The starting design was a nanobody set against two helices of S-adenosylmethionine decarboxylase proenzyme from Myxococcota. The structures and binding changes described here were all computed, with nothing measured at the bench.

Target: MVGTRGRHLVVEYHGCKSTHLDDQAFIRELLCEAAEAAGATVLAVHVHGFEPQGVAGVAVLAESHLSIHTWPEVGYVAADLYTCGDCVPQRAHDVLVAALQAQRCEVMELARGVPGGERSLGLVRLHTENLEPPRVFSRPVAVSEVASADQPEAADARADEAASSASRSRS

Starting nanobody: QVQLQESGGGLVQPGGSLRLSCAASGDISSINFMGWYRQSPGKQRELVATISKKGRAFHVYSVKGRFTISRENAKNAWYLQMNSLKPEDTGVYYCHAGLGAPYDSWGQGTQVTVSS

Co-folded model of the target and the binder:
């Protein structure tokens, strides 16, 4: 059976303190390192620098792709971490968190290419990772708004067992 | 198969230092990524630092300037030097080797406790 099943992380990196967000060589090598951490094989990497600043990059993998786009002026990075086969895109995300010096992440996990059902696309979870909470009350009033007032953790309540088992599978 | 053995955890006062060590054995040629993770009480296991096969190290923001990951290729070992320890650094620290999918390899964990 040809395996089309993949895992796709769509990630927002906020408060990135790295001074290399506009460094094309840094981003090129970072994509390679993230791909290797996920167990993927890099076939090609392309990066492009923008005026006045910012970098877009794509790593073409034997197993799909990684992509990144940086906004150095606000410390924001958007990424797609898409792999098929036995790769673990969470490990690519781990590398990016450290390398970008991210303080907060929003992660959407998707199942892609799932065979044999009505849908080949599925939302696995959407959650926030607070990596270093600000020391002042930066409770962003608008963002903790209505829909998820009680929160990422509370929002996972229904999928508690499934989501937490996925989270704990690292051990 | 890769086996990881951690050492160096313990109890230390705030401001103190510890050095964690991880030794790898078995099919070490399959290791493409190395790191340290920690699990604080009531939280999920989180990355602390990683180091690539080429030796490029990254540390999460919360430990920048205080912790340093390093590796010693001749011994198939990597280390986490932890300085200026704070109570929020308390947790179980896990050595990690990325072998590619589907398997990560993890150590048993070593307890680090920072309290007066």
């Amino acid at each position: 059976m040809v395996g089309t099943r993949g895992r796709h992380l769509v990630v927002e990196y906020h408060g990135c303190k790295s001074t290399h967000l506009d460094d094309q060589a840094f981003i090129r090598e970072l994509l390679c390192e993230a791909a290797e951490a996920a167990g993927a094989t890099v076939l090609a990497v392309h990066v492009h620098g923008f005026e006045p600043q910012g970098v877009a990059g794509v790593a073409v993998l034997a197993e799909s792709h990684l992509s990144i786009h940086t906004w150095p002026e606000v410390g924001y990075v958007a990424a797609d971490l898409y792999t098929c086969g036995d790769c673990v895109p969470q490990r690519a995300h781990d590398v990016l968190v450290a390398a970008l010096q991210a303080q907060r992440c929003e992660v959407m996990e998707l199942a892609r290419g799932v065979p044999g059902g009505e849908r080949s696309l599925g939302l696995v979870r959407l959650h926030t990772e607070n990596l270093e909470p600000p020391r002042v009350f930066s409770r962003p009033v608008a963002v903790s708004e209505v829909a998820s007032a009680d929160q990422p953790e509370a929002a996972d309540a229904r999928a508690d067992e499934a989501a937490s088992s996925a989270s704990r599978s690292r051990s | 198969q890769v086996q990881l053995q951690e050492s160096g955890g313990g109890l230390v006062q705030p401001g103190g230092s510890l050095r964690l060590s991880c030794a790898a054995s078995g099919d070490i040629s399959s290791i493409n990524f190395m790191g340290w993770y920690r699990q604080s009480p009531g939280k999920q296991r989180e990355l602390v630092a990683t180091i690539s096969k080429k030796g490029r190290a990254f540390h999460v923001y919360s430990v920048k300037g205080r912790f340093t990951i390093s590796r010693e290729n001749a011994k198939n070992a990597w280390y986490l030097q932890m300085n200026s320890l704070k109570p929020e650094d308390t947790g179980v620290y896990y050595c990690h080797a990325g072998l590619g999918a589907p398997y990560d390899s993890w150590g048993q964990g070593t307890q680090v406790t920072v309290s007066s």

Numbering runs sequentially along each chain, without an antibody scheme. In the binder's CDR2, Arg56 formed a salt bridge with target Glu33, and Phe58 lay on a largely hydrophobic patch between the helices. CDR1's Phe33 touched target Ala37 and Val95, while CDR3's Asp104 paired with target Arg91. Framework Tyr37 hydrogen-bonded to target Arg91 and Asp94.

The first step, N32Y with A101Y, was predicted to make binding much weaker. Binder Asn32 had grazed target Glu36, and Ala101 had rested against target Asp86 and Cys87. The variant could not be placed reliably, perhaps because a tyrosine needed more room than was available.

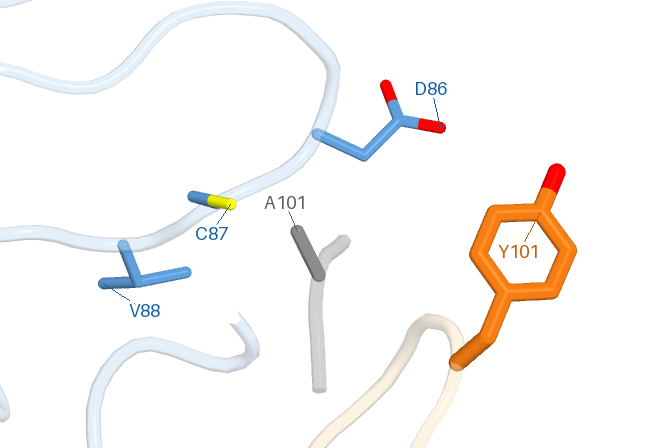
A101Y laid onto the earlier pose near target Asp86, Cys87 and Val88, with the old side chain gray, the new one orange and target residues blue. Only one of the repeated predictions is pictured each time, with dashes for its possible hydrogen bonds; only those that persist from model to model count as bonds in the text.

With S52V and R56Y, predicted binding fell steeply. Binder Ser52 had only brushed target Glu33, but Arg56 had lain along Phe26, Glu29 and Glu33. No dependable pose emerged, and removing a positive charge beside two glutamates was a plausible cause.

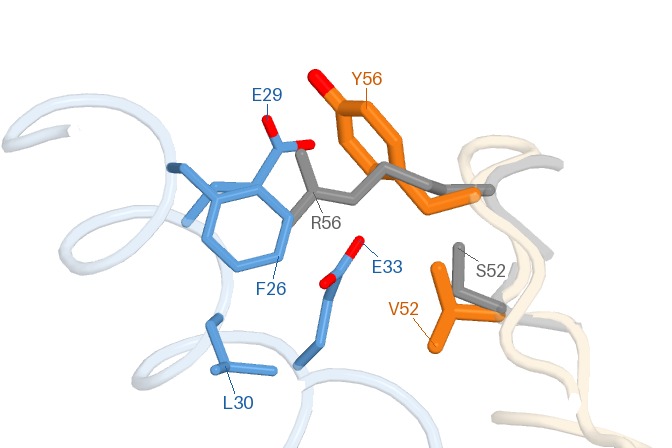
R56Y and S52V laid onto the earlier pose, with target Phe26, Glu29, Leu30 and Glu33.

The H96P/P102S variant's modelled engagement faded sharply. Binder His96 had skimmed target Arg91, and Pro102 had leaned on Asp86. The nanobody docked differently, with neither new residue holding a contact. Proline restricts the backbone, so adding one and removing another may have reshaped CDR3.

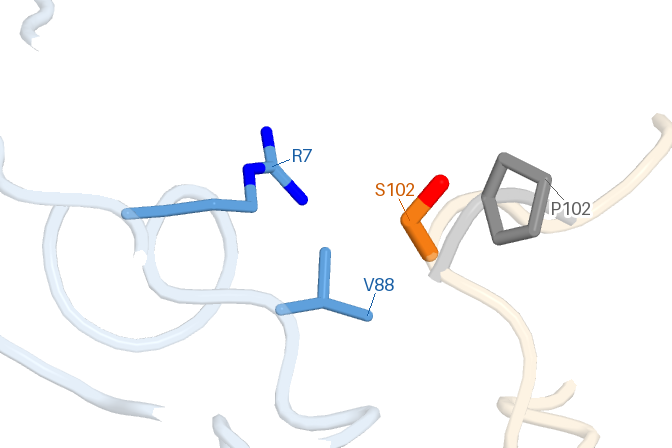
P102S with target Arg7 and Val88, the old binder laid onto the new pose.

For R56D with D104F, predicted affinity sank far below the reference, the best design so far. These substitutions removed the partners of target Glu33 and Arg91, and the binder found no convincing placement. Aspartate at 56 would also be expected to repel the nearby glutamates.

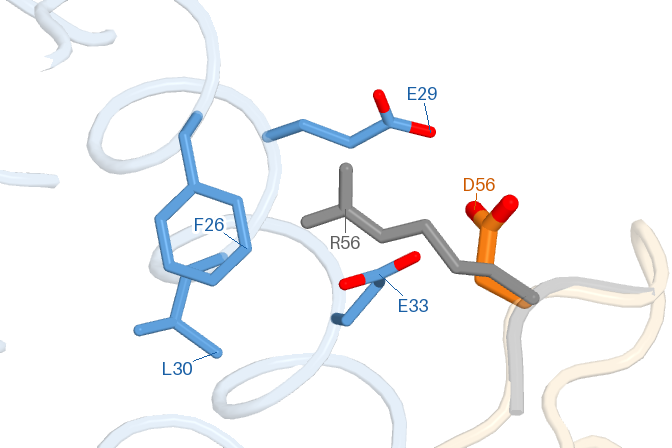
R56D laid onto the earlier pose, with target Phe26, Glu29, Leu30 and Glu33.

Introducing S52D and R56H was expected to weaken binding greatly. The pose was again uncertain. Histidine, shorter than arginine and mostly neutral, probably could not sustain the salt bridge to target Glu33, and binder Asp52 added negative charge nearby.

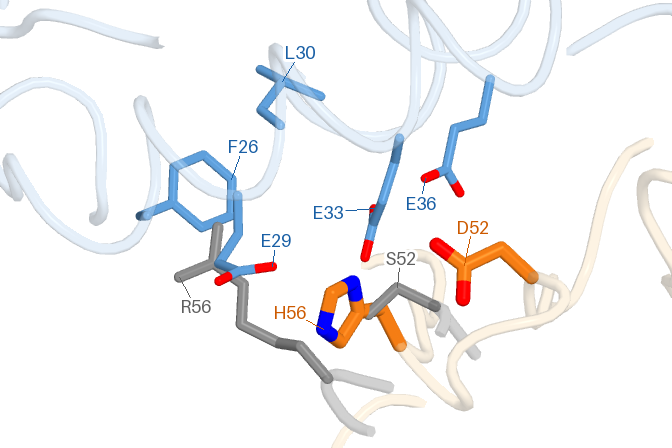
R56H and S52D with target Phe26, Glu29, Leu30, Glu33 and Glu36.

F58Y with A101G moved predicted binding upward, and this variant became the reference. Binder Tyr58 kept the ring's contacts with target Phe26, Leu30, Glu33, Val95, Ala98 and Ala99 while adding a hydrogen bond to Glu33. Tyrosine seemed well suited to a greasy patch with an acidic rim. Binder Gly101 traded alanine's contacts with target Asp86 and Cys87 for a backbone hydrogen bond to Arg91. The pose shifted, taking Arg56 off target Phe26. Either new bond could have contributed to the gain.

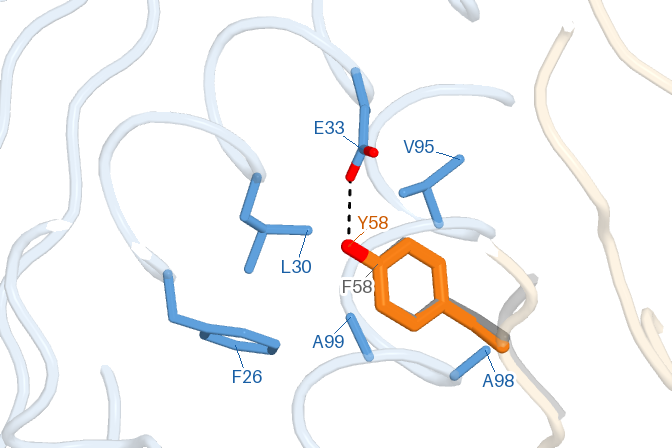
F58Y with target Phe26, Leu30, Glu33, Val95, Ala98 and Ala99.

The K54E/Y103N variant lost much of its modelled engagement. Binder Lys54 had lightly touched target Glu29, and Tyr103 had done the same at Arg91. In a different pose, Glu54 grazed target Asn130 and Asn103 had no stable partner. Reversing a charge beside the acidic helix may have displaced CDR2.

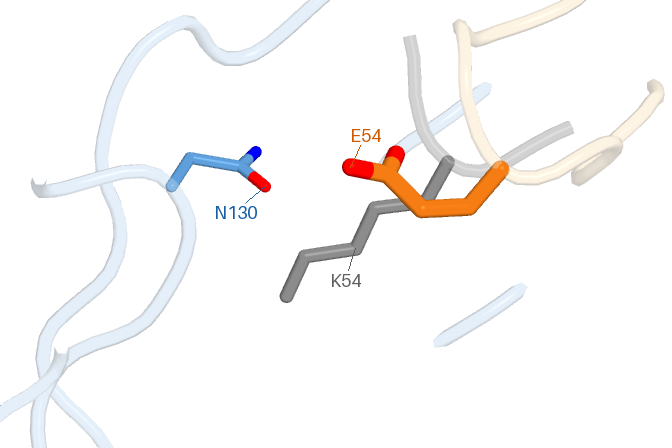
K54E with target Asn130, the old binder laid onto the new pose.

With G98I and Y103G, predicted affinity rose above the reference, and both substitutions were carried forward. Binder Gly98 had made no lasting contact, whereas isoleucine packed against target Ala37 and Arg91, plausibly filling unused space. Position 103 still only brushed Arg91. As the pose shifted, binder Phe33 gained contacts with target Glu33 and Glu36. Meanwhile binder Tyr58 left target Leu30, Ser62 left Pro133, and Gly101 lost its hydrogen bond. The new packing offered the clearest explanation, although it was not tested alone.

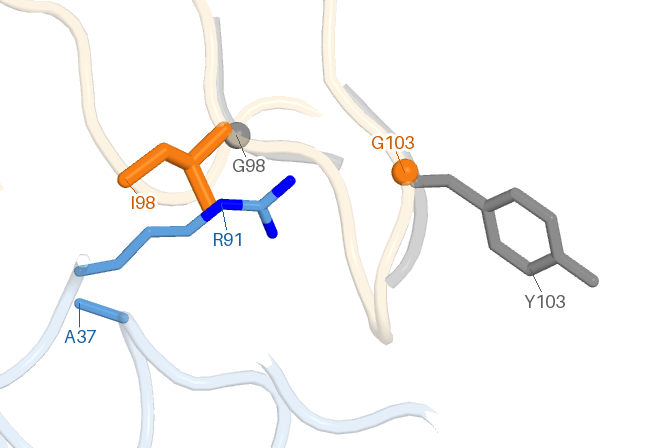
G98I and Y103G with target Ala37 and Arg91.

Adding I98L and G101D was predicted to loosen binding considerably. Binder Leu98 still touched target Ala37 and Arg91, but Asp101 lost glycine's light contacts with Gly39 and Arg91. The pose shifted, giving binder Ser52 a hydrogen bond to target Glu33 but breaking Arg56's salt bridge. Binder Asn32 also left target Glu36, and Tyr58 left Phe26. A change in CDR3 shape or charge apparently carried across the interface.

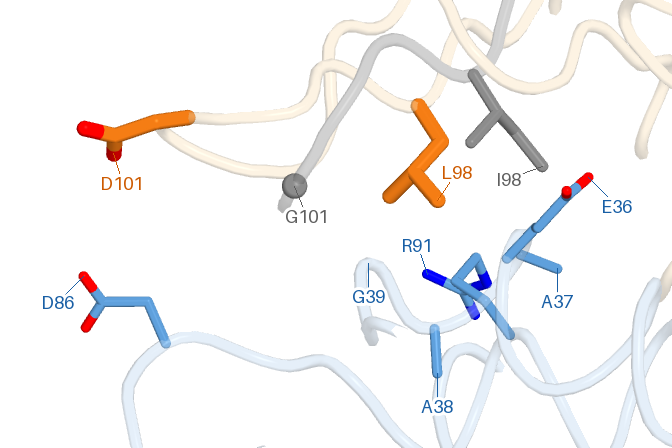
I98L and G101D with target Glu36, Ala37, Ala38, Gly39, Asp86 and Arg91.

F33S with S52Y sent predicted binding sharply downward. Binder Phe33 had covered target Glu33, Glu36 and Ala37, a surface serine could hardly span, and tyrosine may have crowded Ser52's spot beside Glu33. No reliable pose was available to distinguish these explanations.

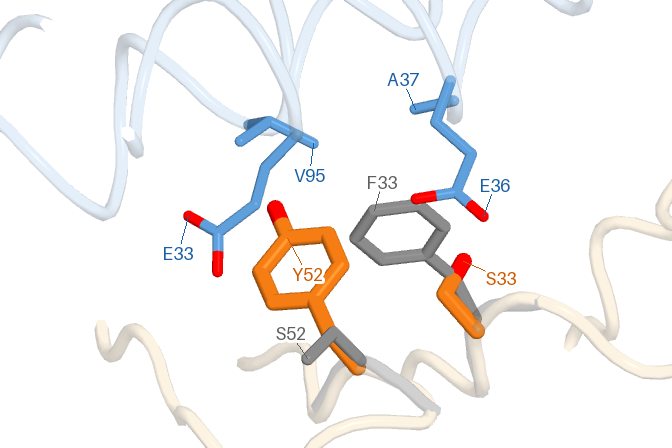
S52Y and F33S laid onto the earlier pose, with target Glu33, Glu36, Ala37 and Val95.

Modelled engagement also dropped heavily for R56I with G101D, leaving the placement unresolved. Isoleucine could not reproduce arginine's pairing with target Glu33. Aspartate at binder position 101, near target Arg91, had now featured in two poor variants, so either substitution was suspect.

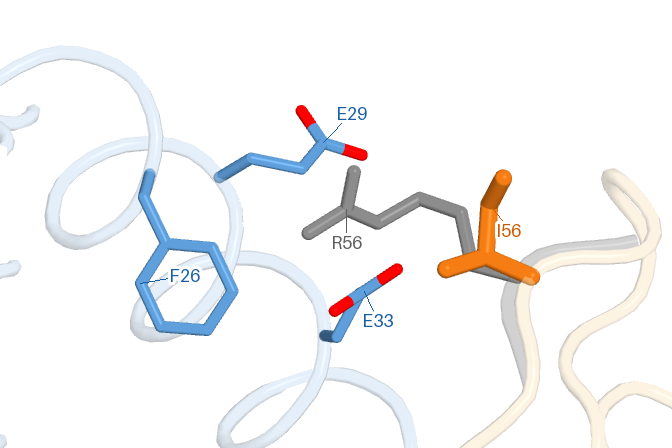
R56I laid onto the earlier pose, with target Phe26, Glu29 and Glu33.

The R56Y/P102W variant's predicted affinity fell far below the reference. Besides removing the Glu33 salt bridge, it put a large ring where binder Pro102 had touched target Asp86 and hydrogen-bonded to Arg91 through its backbone. The resulting pose was too uncertain to interpret.

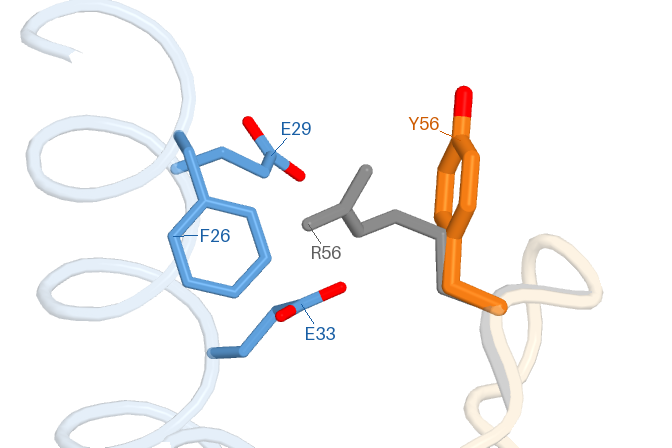
R56Y laid onto the earlier pose, with target Phe26, Glu29 and Glu33.

P102A with G103F was expected to leave binding about the same, and the reference was retained. Binder Ala102 kept both the Asp86 contact and the backbone bond to target Arg91, suggesting that proline's ring was dispensable. Phe103 merely grazed Arg91. Elsewhere, binder Ser52 hydrogen-bonded to target Glu33 and Glu88 reached Pro133, while Tyr58 lost Phe26 and Ala98.

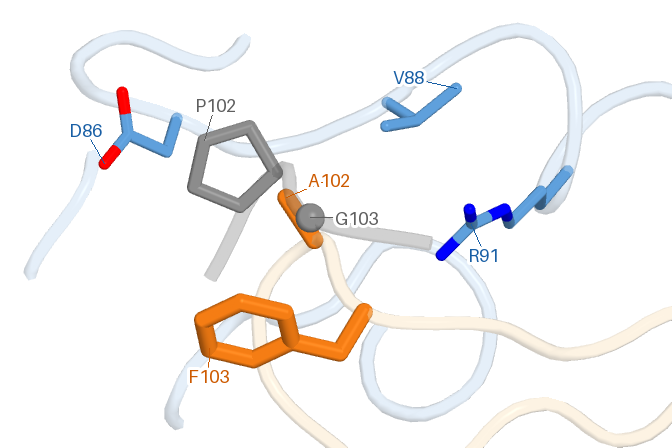
P102A and G103F with target Asp86, Val88 and Arg91.

For Y58N with G103W, predicted binding declined steeply. Binder Asn58 retained only target Ala98 and Ala99, losing Phe26, Val95 and Glu33 along with the hydrogen bond. Trp103, like glycine, scarcely touched Arg91. In the shifted pose, binder Val60 left target Ala98 and Tyr61 left Gln101. Loss of the ring at 58 was the likelier cause.

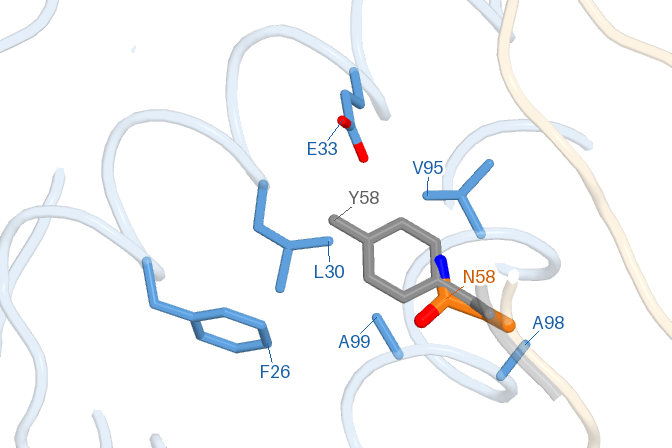
Y58N with target Phe26, Leu30, Glu33, Val95, Ala98 and Ala99.

The R56S/I98V variant's modelled engagement was greatly reduced. The nanobody docked differently, with Ser56 against target Asp94 instead of Glu29 and Glu33, and Val98 against Lys17 instead of Ala37 and Arg91. The shorter side chains presumably could not hold the original arrangement.

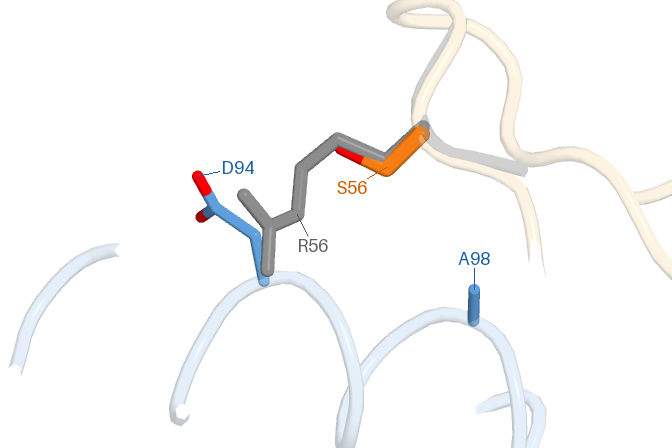
R56S with target Asp94 and Ala98, the old binder laid onto the new pose.

The best design overall carried F58Y, G98I, A101G and Y103G. It was predicted to bind far better than the start, with a confidently modelled interface.

Final nanobody: QVQLQESGGGLVQPGGSLRLSCAASGDISSINFMGWYRQSPGKQRELVATISKKGRAYHVYSVKGRFTISRENAKNAWYLQMNSLKPEDTGVYYCHAILGGPGDSWGQGTQVTVSS

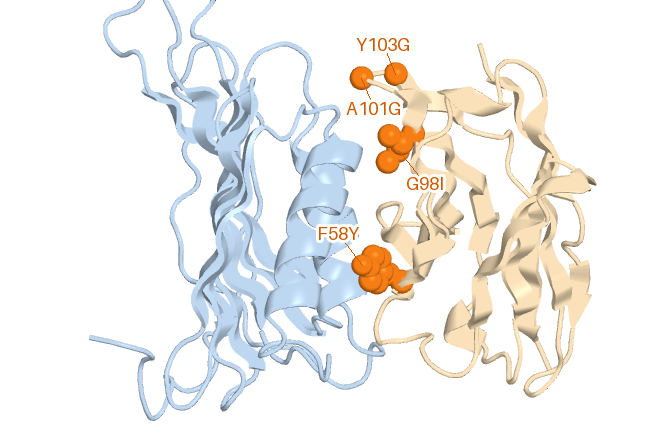
The final complex, with the target pale blue, the binder pale orange and side chains differing from the start as orange spheres.

The predictions favored positive charge facing the target's acidic helix, with binder Lys54 pairing with Glu29 and Arg56 with Glu33. They favored aromatic rings at binder positions 33 and 58, particularly a Tyr58 that covered the hydrophobic patch and hydrogen-bonded to Glu33. Around target Arg91, the preferred CDR3 offered isoleucine at 98, glycine at 101, a backbone hydrogen bond from proline or alanine at 102, and aspartate at 104. Position 103 made little direct contact. Binder Tyr37 and Leu47 against target Asp94, and residues 59 to 61 and Lys64 around target Ala98 and Gln101, completed the interface but were never varied.

The predictions argued against replacing Arg56, placing acids in CDR2, removing the rings at 33 or 58, and putting bulk or negative charge at 101. Because every step paired two substitutions, each of these preferences remained an inference.